Designing an antibody Fv against a DUF2188 domain-containing protein

This site on a DUF2188 domain-containing protein from Mycoplasmatota asks a binder to handle charge and grease together. Its strands present arginines near isoleucines, a helix adds a lysine and an aspartate, and a loop offers threonines. Covering the nonpolar parts risks stripping water from charged groups, which then need new partners.

Target: MSALDKKNEKKVTVWHVTPKGDVWQVKGSGALRATKIFNTQKEAIDYANELSKRNSGSVLIHRTTGEVRASINNKNKAKAK

Starting Fv: VH: QVQLQESGPGLVKPSETLSLTCTVSGFTLSNYFIHWVRQAPGKGLEWLGVIHTGGTTTYNTPFTSRLTISVDTSKNQFSLKLSSVTAADTAVYYCARERSTTLDHWGQGTLVTVSS VL: EIVLTQSPDFQSVTPKEKVTITCRASQSVYKYLHWYQQKPDQSPKLLIKHASTLQSGIPSRFSGSGSGTDFTLTINSLEAEDAATYYCQQALIEPSTFGQGTKLEIK

Backbone model:
């Protein structure tokens, strides 16, 4: 494991769903690179939300202007099992 | 105070382009998003798209090839153009202001009839 | 696409009765569910925002509840002017979607 890989193991509690051109990226707060890219907003939100549930975190959903238009708060909600 | 008013031709021929304007007043345009929603006679509400004064847009999927939403901030006007219209595009067209994801103010609506 | 299914499609009601309208989403929209009233020949009017918050100027006989996938609009003691069509809207995911509407008529 490289030092960069170990940094990626830090607990990320906020995920950003952001449009980039024709695609949607999911990126952990403070990360340099997107965690994953999707063709639709729905796919990106679903993925970010699953990460948020597993880590008792939240999702910030951005408009193309950069403005946060909506958020999902899963703090205090751990996924069962 | 907050006002939105749609305007445009009431009758459009098939295959032509439907063009509407939404003139707004009573709020600072750059702080809000403007949505377009339509309603075919006797039917429900259909979301078309959203725009900000910076010109960025999001369109409903079925309309991405035919719909253009734009803004002219010097005139306090938002515009909608829908190309290649058919009878299925006959509807009342609304513009509405978004606040915290809600559409809190709506124009009166304008009926556009597509007929041969 | 998130589908919103309202129930009932139509209801004929007597003044002063309690009316309940439901909206079910095909996936969770959390609290990003709004209710609108549309009277004949008028534009829609915002009634309830974020599932349960009453919009300013709306009579307190209107209320909303629910989160996730199941939402309810309630009119306590219906008045004649409440004859209208009611729509739910999800605003979590763009493109936004509306329910098919619930028409209330007065007997």
């Amino acid at each position: 494991m490289s030092a960069l890989d170990k940094k990626n193991e830090k607990k990320v509690t906020v995920w950003h769903v952001t449009p980039k051109g024709d695609v949607w990226q999911v990126k952990g707060s403070g990360a340099l690179r997107a965690t994953k890219i999707f063709n639709t907003q729905k796919e990106a939100i679903d993925y970010a939300n699953e990460l948020s549930k597993r880590n008792s975190g939240s999702v910030l959903i951005h408009r193309t202007t950069g403005e946060v238009r909506a958020s999902i708060n899963n703090k205090n909600k751990a996924k069962a099992k | 105070q907050v006002q939105l008013q749609e305007s445009g031709p009431g009758l459009v021929k098939p295959s032509e382009t439907l063009s509407l304007t939404c003139t707004v007043s009573g709020f600072t345009l750059s702080n809000y998003f403007i949505h377009w929603v339509r309603q075919a006679p006797g039917k429900g509400l259909e979301w078309l798209g959203v725009i900000h004064t910076g010109g960025t847009t999001t369109y409903n999927t079925p309309f991405t090839s035919r719909l253009t939403i734009s803004v002219d901030t010097s005139k306090n006007q938002f515009s909608l153009k829908l190309s290649s219209v058919t009878a299925a595009d006959t509807a009342v067209y609304y513009c509405a202001r978004e606040r915290s994801t809600t559409l809190d103010h709506w124009g009166q609506g304008t009926l556009v009839t597509v007929s041969s | 696409e998130i589908v919103l299914t309202q129930s009932p499609d139509f209801q004929s009601v007597t003044p002063k009765e309690k009316v309940t309208i439901t909206c079910r989403a095909s996936q969770s929209v959390y609290k990003y569910l709004h209710w609108y009233q549309q009277k004949p020949d008028q534009s829609p009017k915002l009634l309830i925002k974020h599932a349960s918050t009453l919009q300013s100027g709306i009579p307190s006989r209107f209320s909303g509840s629910g989160s996730g996938t199941d939402f309810t609009l309630t009119i306590n003691s219906l008045e004649a002017e409440d004859a209208a069509t009611y729509y739910c809207q999800q605003a979590l995911i763009e493109p936004s979607t509306f329910g098919q509407g619930t028409k209330l008529e007065i007997k």

H: and L: mark the binder's heavy and light chains, target residues have no prefix, and numbering is sequential along each chain. All structures and outcomes here are computed rather than measured, so they may be mistaken.

The first mutant is L:L92D in CDR-L3, where the leucine rests against I72 and its backbone hydrogen-bonds to R69. Predicted affinity falls sharply. No reliable pose emerges, but a carboxylate is probably costly beside a hydrophobic patch.

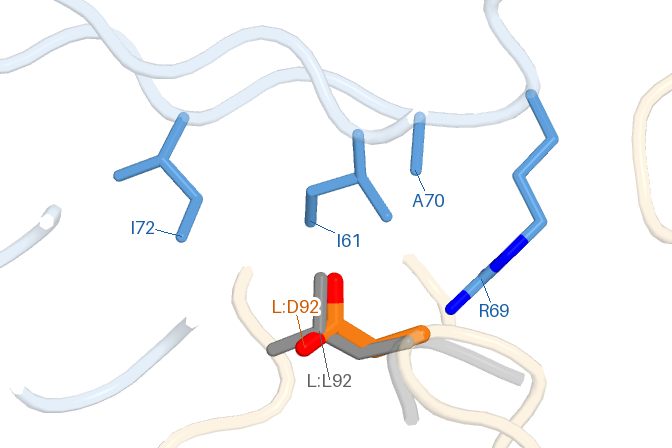
L:L92D laid onto the earlier pose near I61, R69, A70 and I72, with the old side chain gray, the new one orange and target residues blue. The close-ups each come from a single predicted structure, whose polar contacts are dashed; the discussion ignores those that don't recur across predictions.

L:E94H replaces a CDR-L3 glutamate that forms salt bridges with R63 and R69 and a backbone hydrogen bond with Q41. It ranks far lower than the baseline. The pose is again uncertain; a mostly neutral histidine presumably cannot balance two arginines.

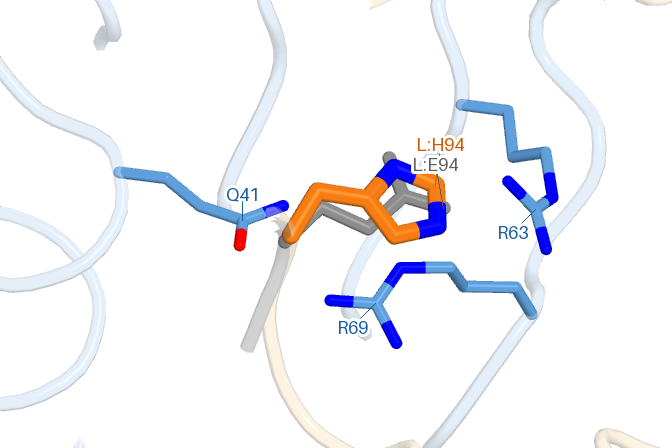
L:E94H laid onto the earlier pose near Q41, R63 and R69.

H:Y32A trims a CDR-H1 tyrosine that has no lasting contact with the target. Predicted affinity rises, and this becomes the baseline. Alanine makes no steady contact either, and L:E94 loses both salt bridges, so the contacts do not explain the gain.

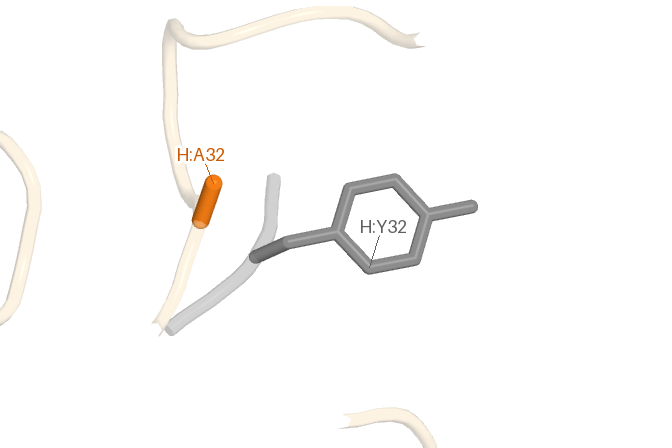
H:Y32A with the old binder laid onto the new pose and no target residue close enough to draw.

L:L92I swaps the leucine against I72 for its isomer. Predicted affinity is about the same, so leucine stays. Isoleucine keeps the backbone bond to R69 and touches I61 instead, while packing gained elsewhere accompanies lost hydrogen bonds to D46 and N49. A similarly sized hydrophobe seems acceptable.

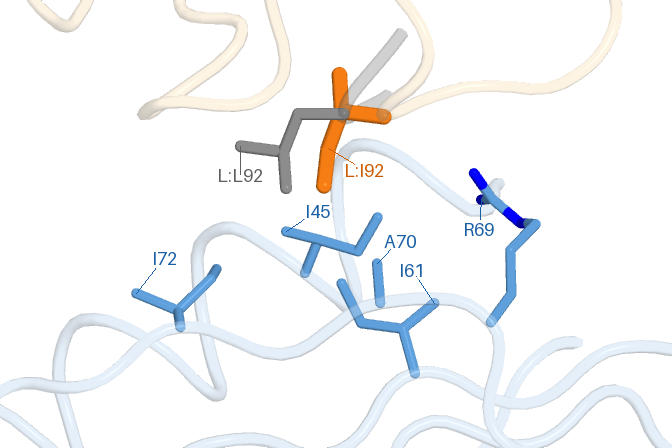
L:L92I among I45, I61, R69, A70 and I72.

L:A91G removes the methyl from a CDR-L3 residue that holds R69 through its backbone. The modelled interaction gets weaker. That bond survives, but L:L92 leaves I72 and the CDR-L1 contacts rearrange, suggesting that glycine loosens the loop.

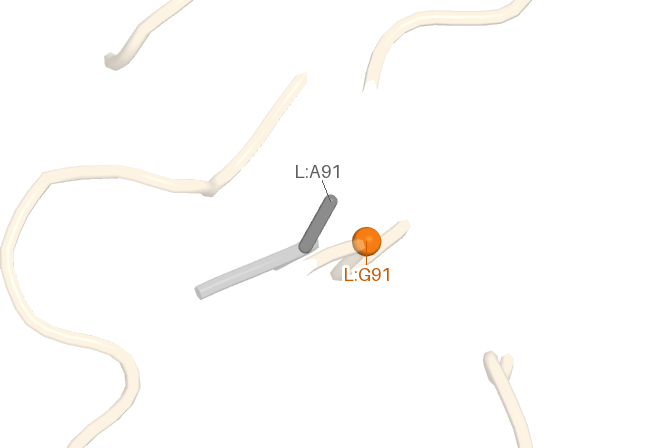
L:A91G, with no target residue close enough to draw.

In CDR-H1, H:N31R replaces an asparagine hydrogen-bonded to E67. The mutant ranks about level with the baseline and is not kept. Arginine finds no steady partner, despite E67's opposite charge, so the original bond probably contributes little.

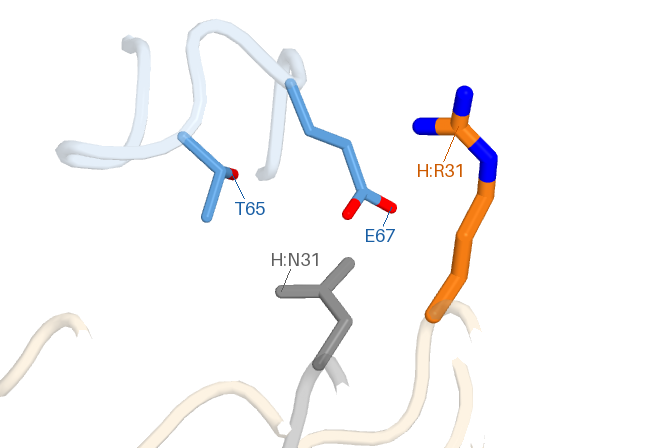
H:N31R near T65 and E67.

H:F33W enlarges the CDR-H1 ring lying against R63. Predicted affinity increases, and the substitution joins H:Y32A in the baseline. Tryptophan covers both R63 and T65, and the salt bridge from L:E94 to R63 returns. The broader, electron-rich indole likely suits arginine's flat cation while also reaching the target's loop.

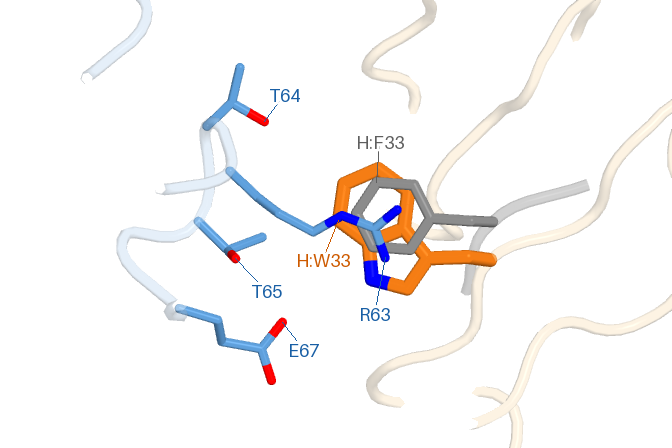
H:F33W beside R63, T64, T65 and E67.

H:T56V exchanges a hydroxyl for a methyl where CDR-H2 touches T64. Predicted affinity is lower. Valine still touches T64, and H:W33 even gains a hydrogen bond to E67, so the contacts offer no clear cause. The spot may simply prefer a polar group.

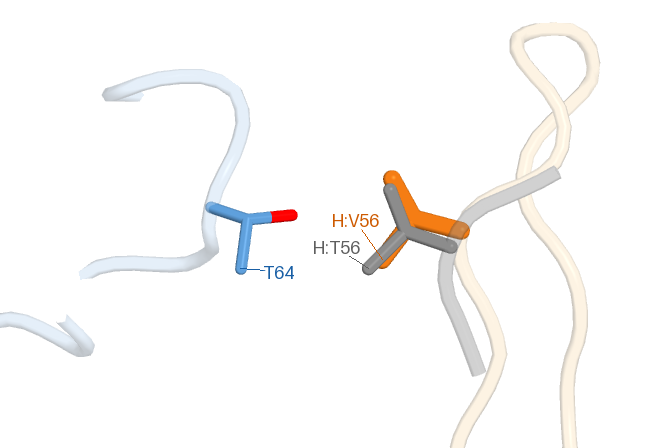
H:T56V beside T64.

H:E98S shortens and neutralizes the CDR-H3 glutamate paired with R63. This mutant ranks lower. Serine has no stable contact, and the contacts of CDR-H2 with T64 and T65 shift. Taking a countercharge away from R63 is the likely cost.

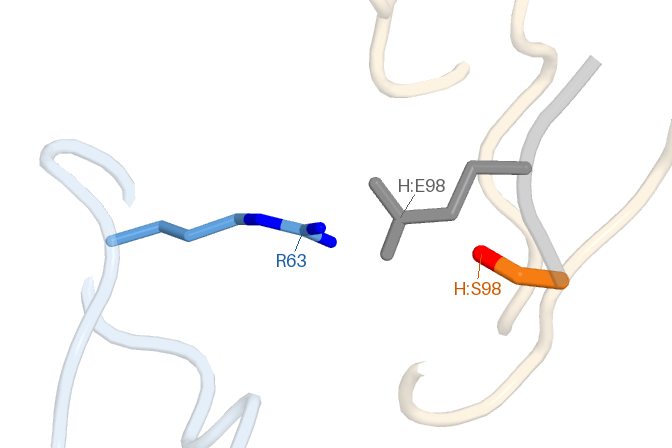
H:E98S near R63.

L:I93D puts an acid where a CDR-L3 isoleucine leans on K42 and I45 of the helix. Predicted affinity decreases. Aspartate hydrogen-bonds to Q41 but forms no salt bridge with K42, and L:E94 loses its backbone bond to Q41. The nonpolar packing was apparently worth more than the new polar contact.

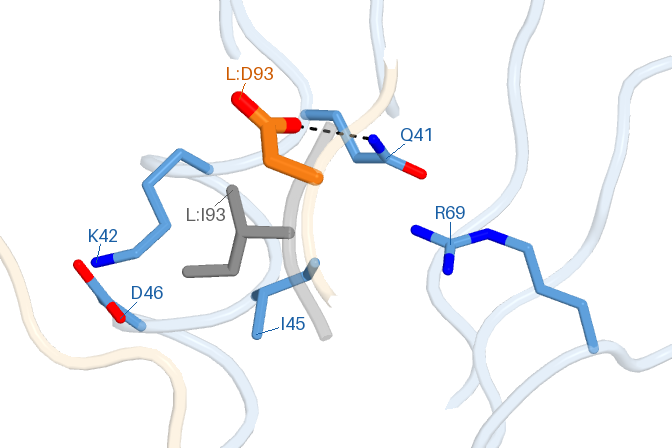
L:I93D among Q41, K42, I45, D46 and R69.

L:L92W brings a large aromatic to the leucine position by I72 and R69. The modelled interaction gets much weaker. Tryptophan touches I45, I61, A70 and I72 and keeps the backbone bond, but L:Q27 and L:E94 lose their hydrogen bonds to the helix. Its bulk may fill the patch at the price of displacing neighbors.

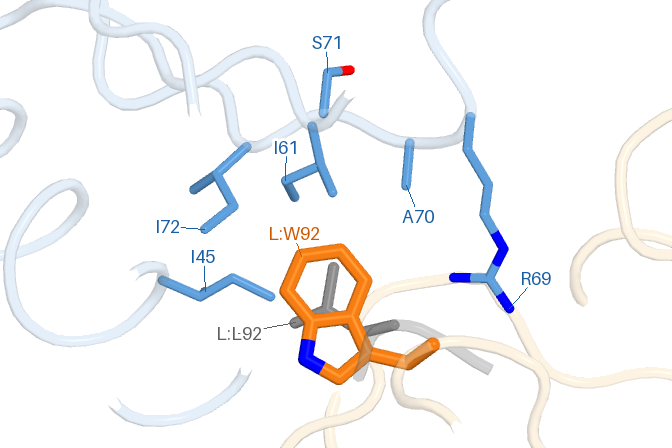
L:L92W among I45, I61, R69, A70, S71 and I72.

L:A91E adds a charged side chain at the alanine whose backbone bonds to R69. Predicted affinity is far lower. Glutamate keeps that bond and pairs with R63, yet H:T56 leaves T64 and the CDR-L1 hydrogen bonds reshuffle. Crowding, or repulsion from H:E98 and L:E94, could outweigh the new bridge. Together with glycine, this suggests that alanine's size fits well.

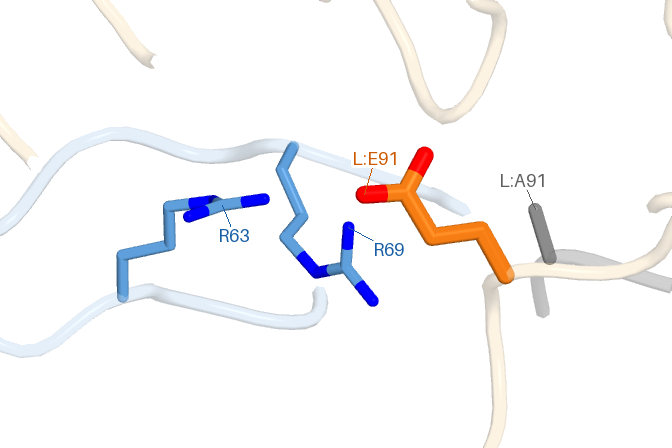
L:A91E near R63 and R69.

L:E94Q turns the glutamate engaging R63, R69 and Q41 into an amide of similar shape. Predicted affinity falls steeply. Only the backbone bond to Q41 remains. Since the size hardly changes, this points to the negative charge, in agreement with the histidine result.

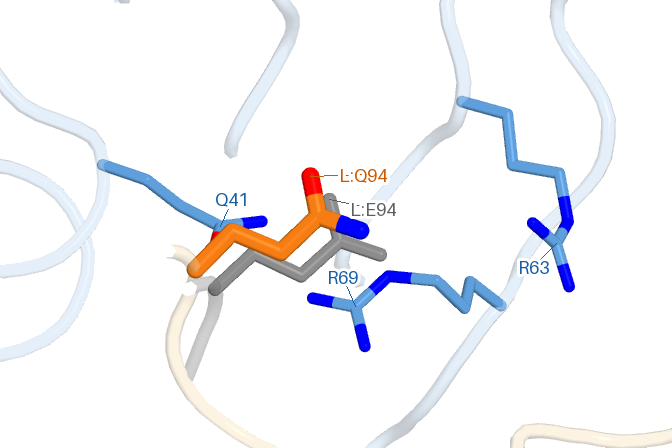
L:E94Q near Q41, R63 and R69.

L:Q27R changes a CDR-L1 glutamine that hydrogen-bonds to both K42 and D46. It ranks far lower. Arginine forms a salt bridge with D46 but presses its positive charge close to K42, and that repulsion probably dominates.

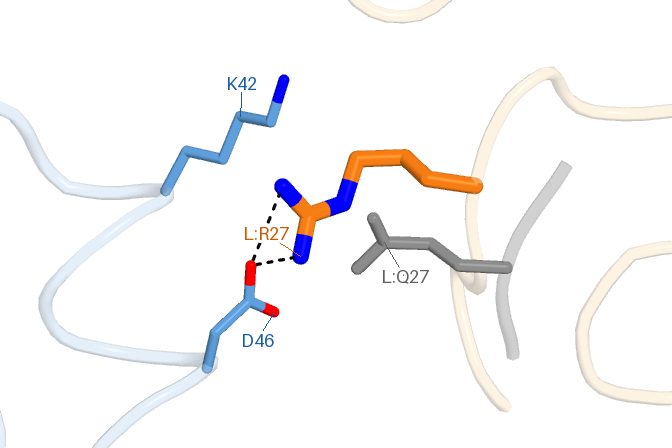
L:Q27R beside K42 and D46.

L:Q27I makes that same partner of K42 and D46 nonpolar. The modelled interaction gets weaker. Isoleucine lies against K42 with neither hydrogen bond. Glutamine likely suits this pair of opposite charges because its neutral amide can both donate and accept.

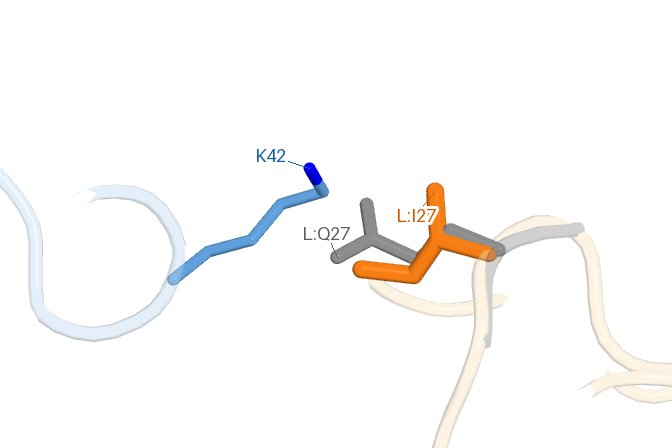
L:Q27I beside K42, with the old binder laid onto the new pose.

L:Y32L replaces a CDR-L1 tyrosine that covers A70 and hydrogen-bonds to the backbone of S71. Predicted affinity barely moves, and the baseline keeps tyrosine. Leucine retains the A70 contact, while the S71 bond and those of L:Q27 disappear. New packing elsewhere, on K42, I45 and E67, may compensate.

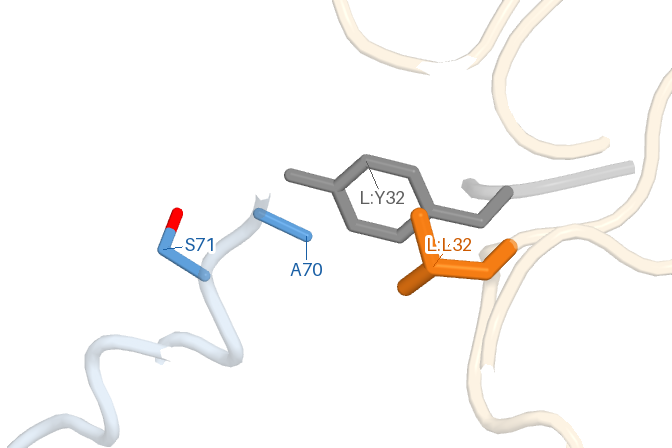
L:Y32L beside A70 and S71.

L:P95L substitutes a CDR-L3 proline that makes no persistent target contact. Predicted affinity is higher, and the substitution is kept. Leucine has no steady contact either, but H:T101 now meets R69, and L:Q27 and framework residue L:I2 settle against K42. Meanwhile, L:Q27 loses its hydrogen bonds and L:L92 leaves I72. Releasing proline's backbone constraint may let the loops reseat.

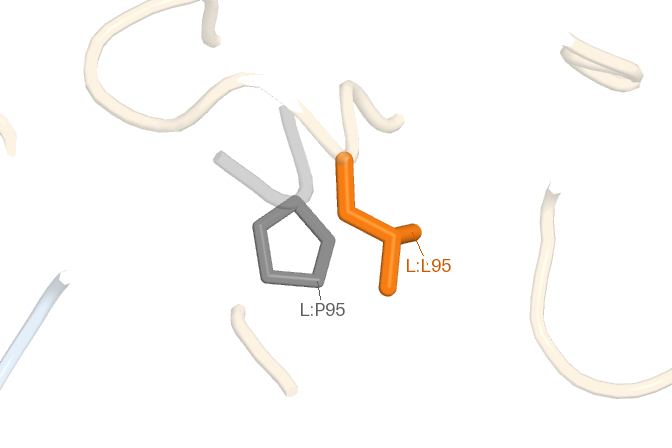
L:P95L, with no target residue close enough to draw.

The best design overall carries H:Y32A, H:F33W and L:P95L, and its predicted affinity is far higher than that of the starting Fv.

Final Fv: VH: QVQLQESGPGLVKPSETLSLTCTVSGFTLSNAWIHWVRQAPGKGLEWLGVIHTGGTTTYNTPFTSRLTISVDTSKNQFSLKLSSVTAADTAVYYCARERSTTLDHWGQGTLVTVSS VL: EIVLTQSPDFQSVTPKEKVTITCRASQSVYKYLHWYQQKPDQSPKLLIKHASTLQSGIPSRFSGSGSGTDFTLTINSLEAEDAATYYCQQALIELSTFGQGTKLEIK

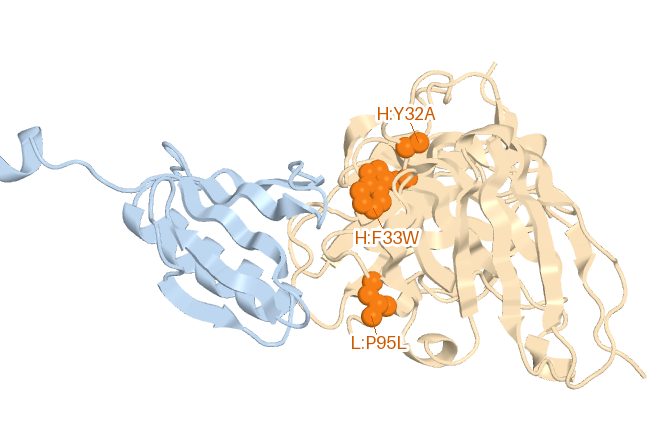
The final complex, with the target pale blue, the binder pale orange and the side chains that differ from the start as orange spheres.

The predictions favor a binder organized around the target's two arginines. R63 wants a broad aromatic at H:33 and an acid at H:98, while R69 is held by the CDR-L3 backbone from L:91 to L:93. Glutamate is strongly favored at L:94, although in the final model it lies against W24 and R69 and bonds to Q41 without its earlier salt bridges.

Around that core, the models prefer alanine at L:91, medium aliphatic side chains at L:92 and L:93, glutamine at L:27 and threonine at H:56. L:Y30 spans the helix and I72 but is untested, and H:31 and L:32 tolerate the substitutions tried. Alanine at H:32 and leucine at L:95 appear to help indirectly. The predictions argue against acids at L:91 through L:93, tryptophan at L:92, a positive charge beside K42, and neutralizing H:E98 or L:E94, even when the substitution brings a new contact.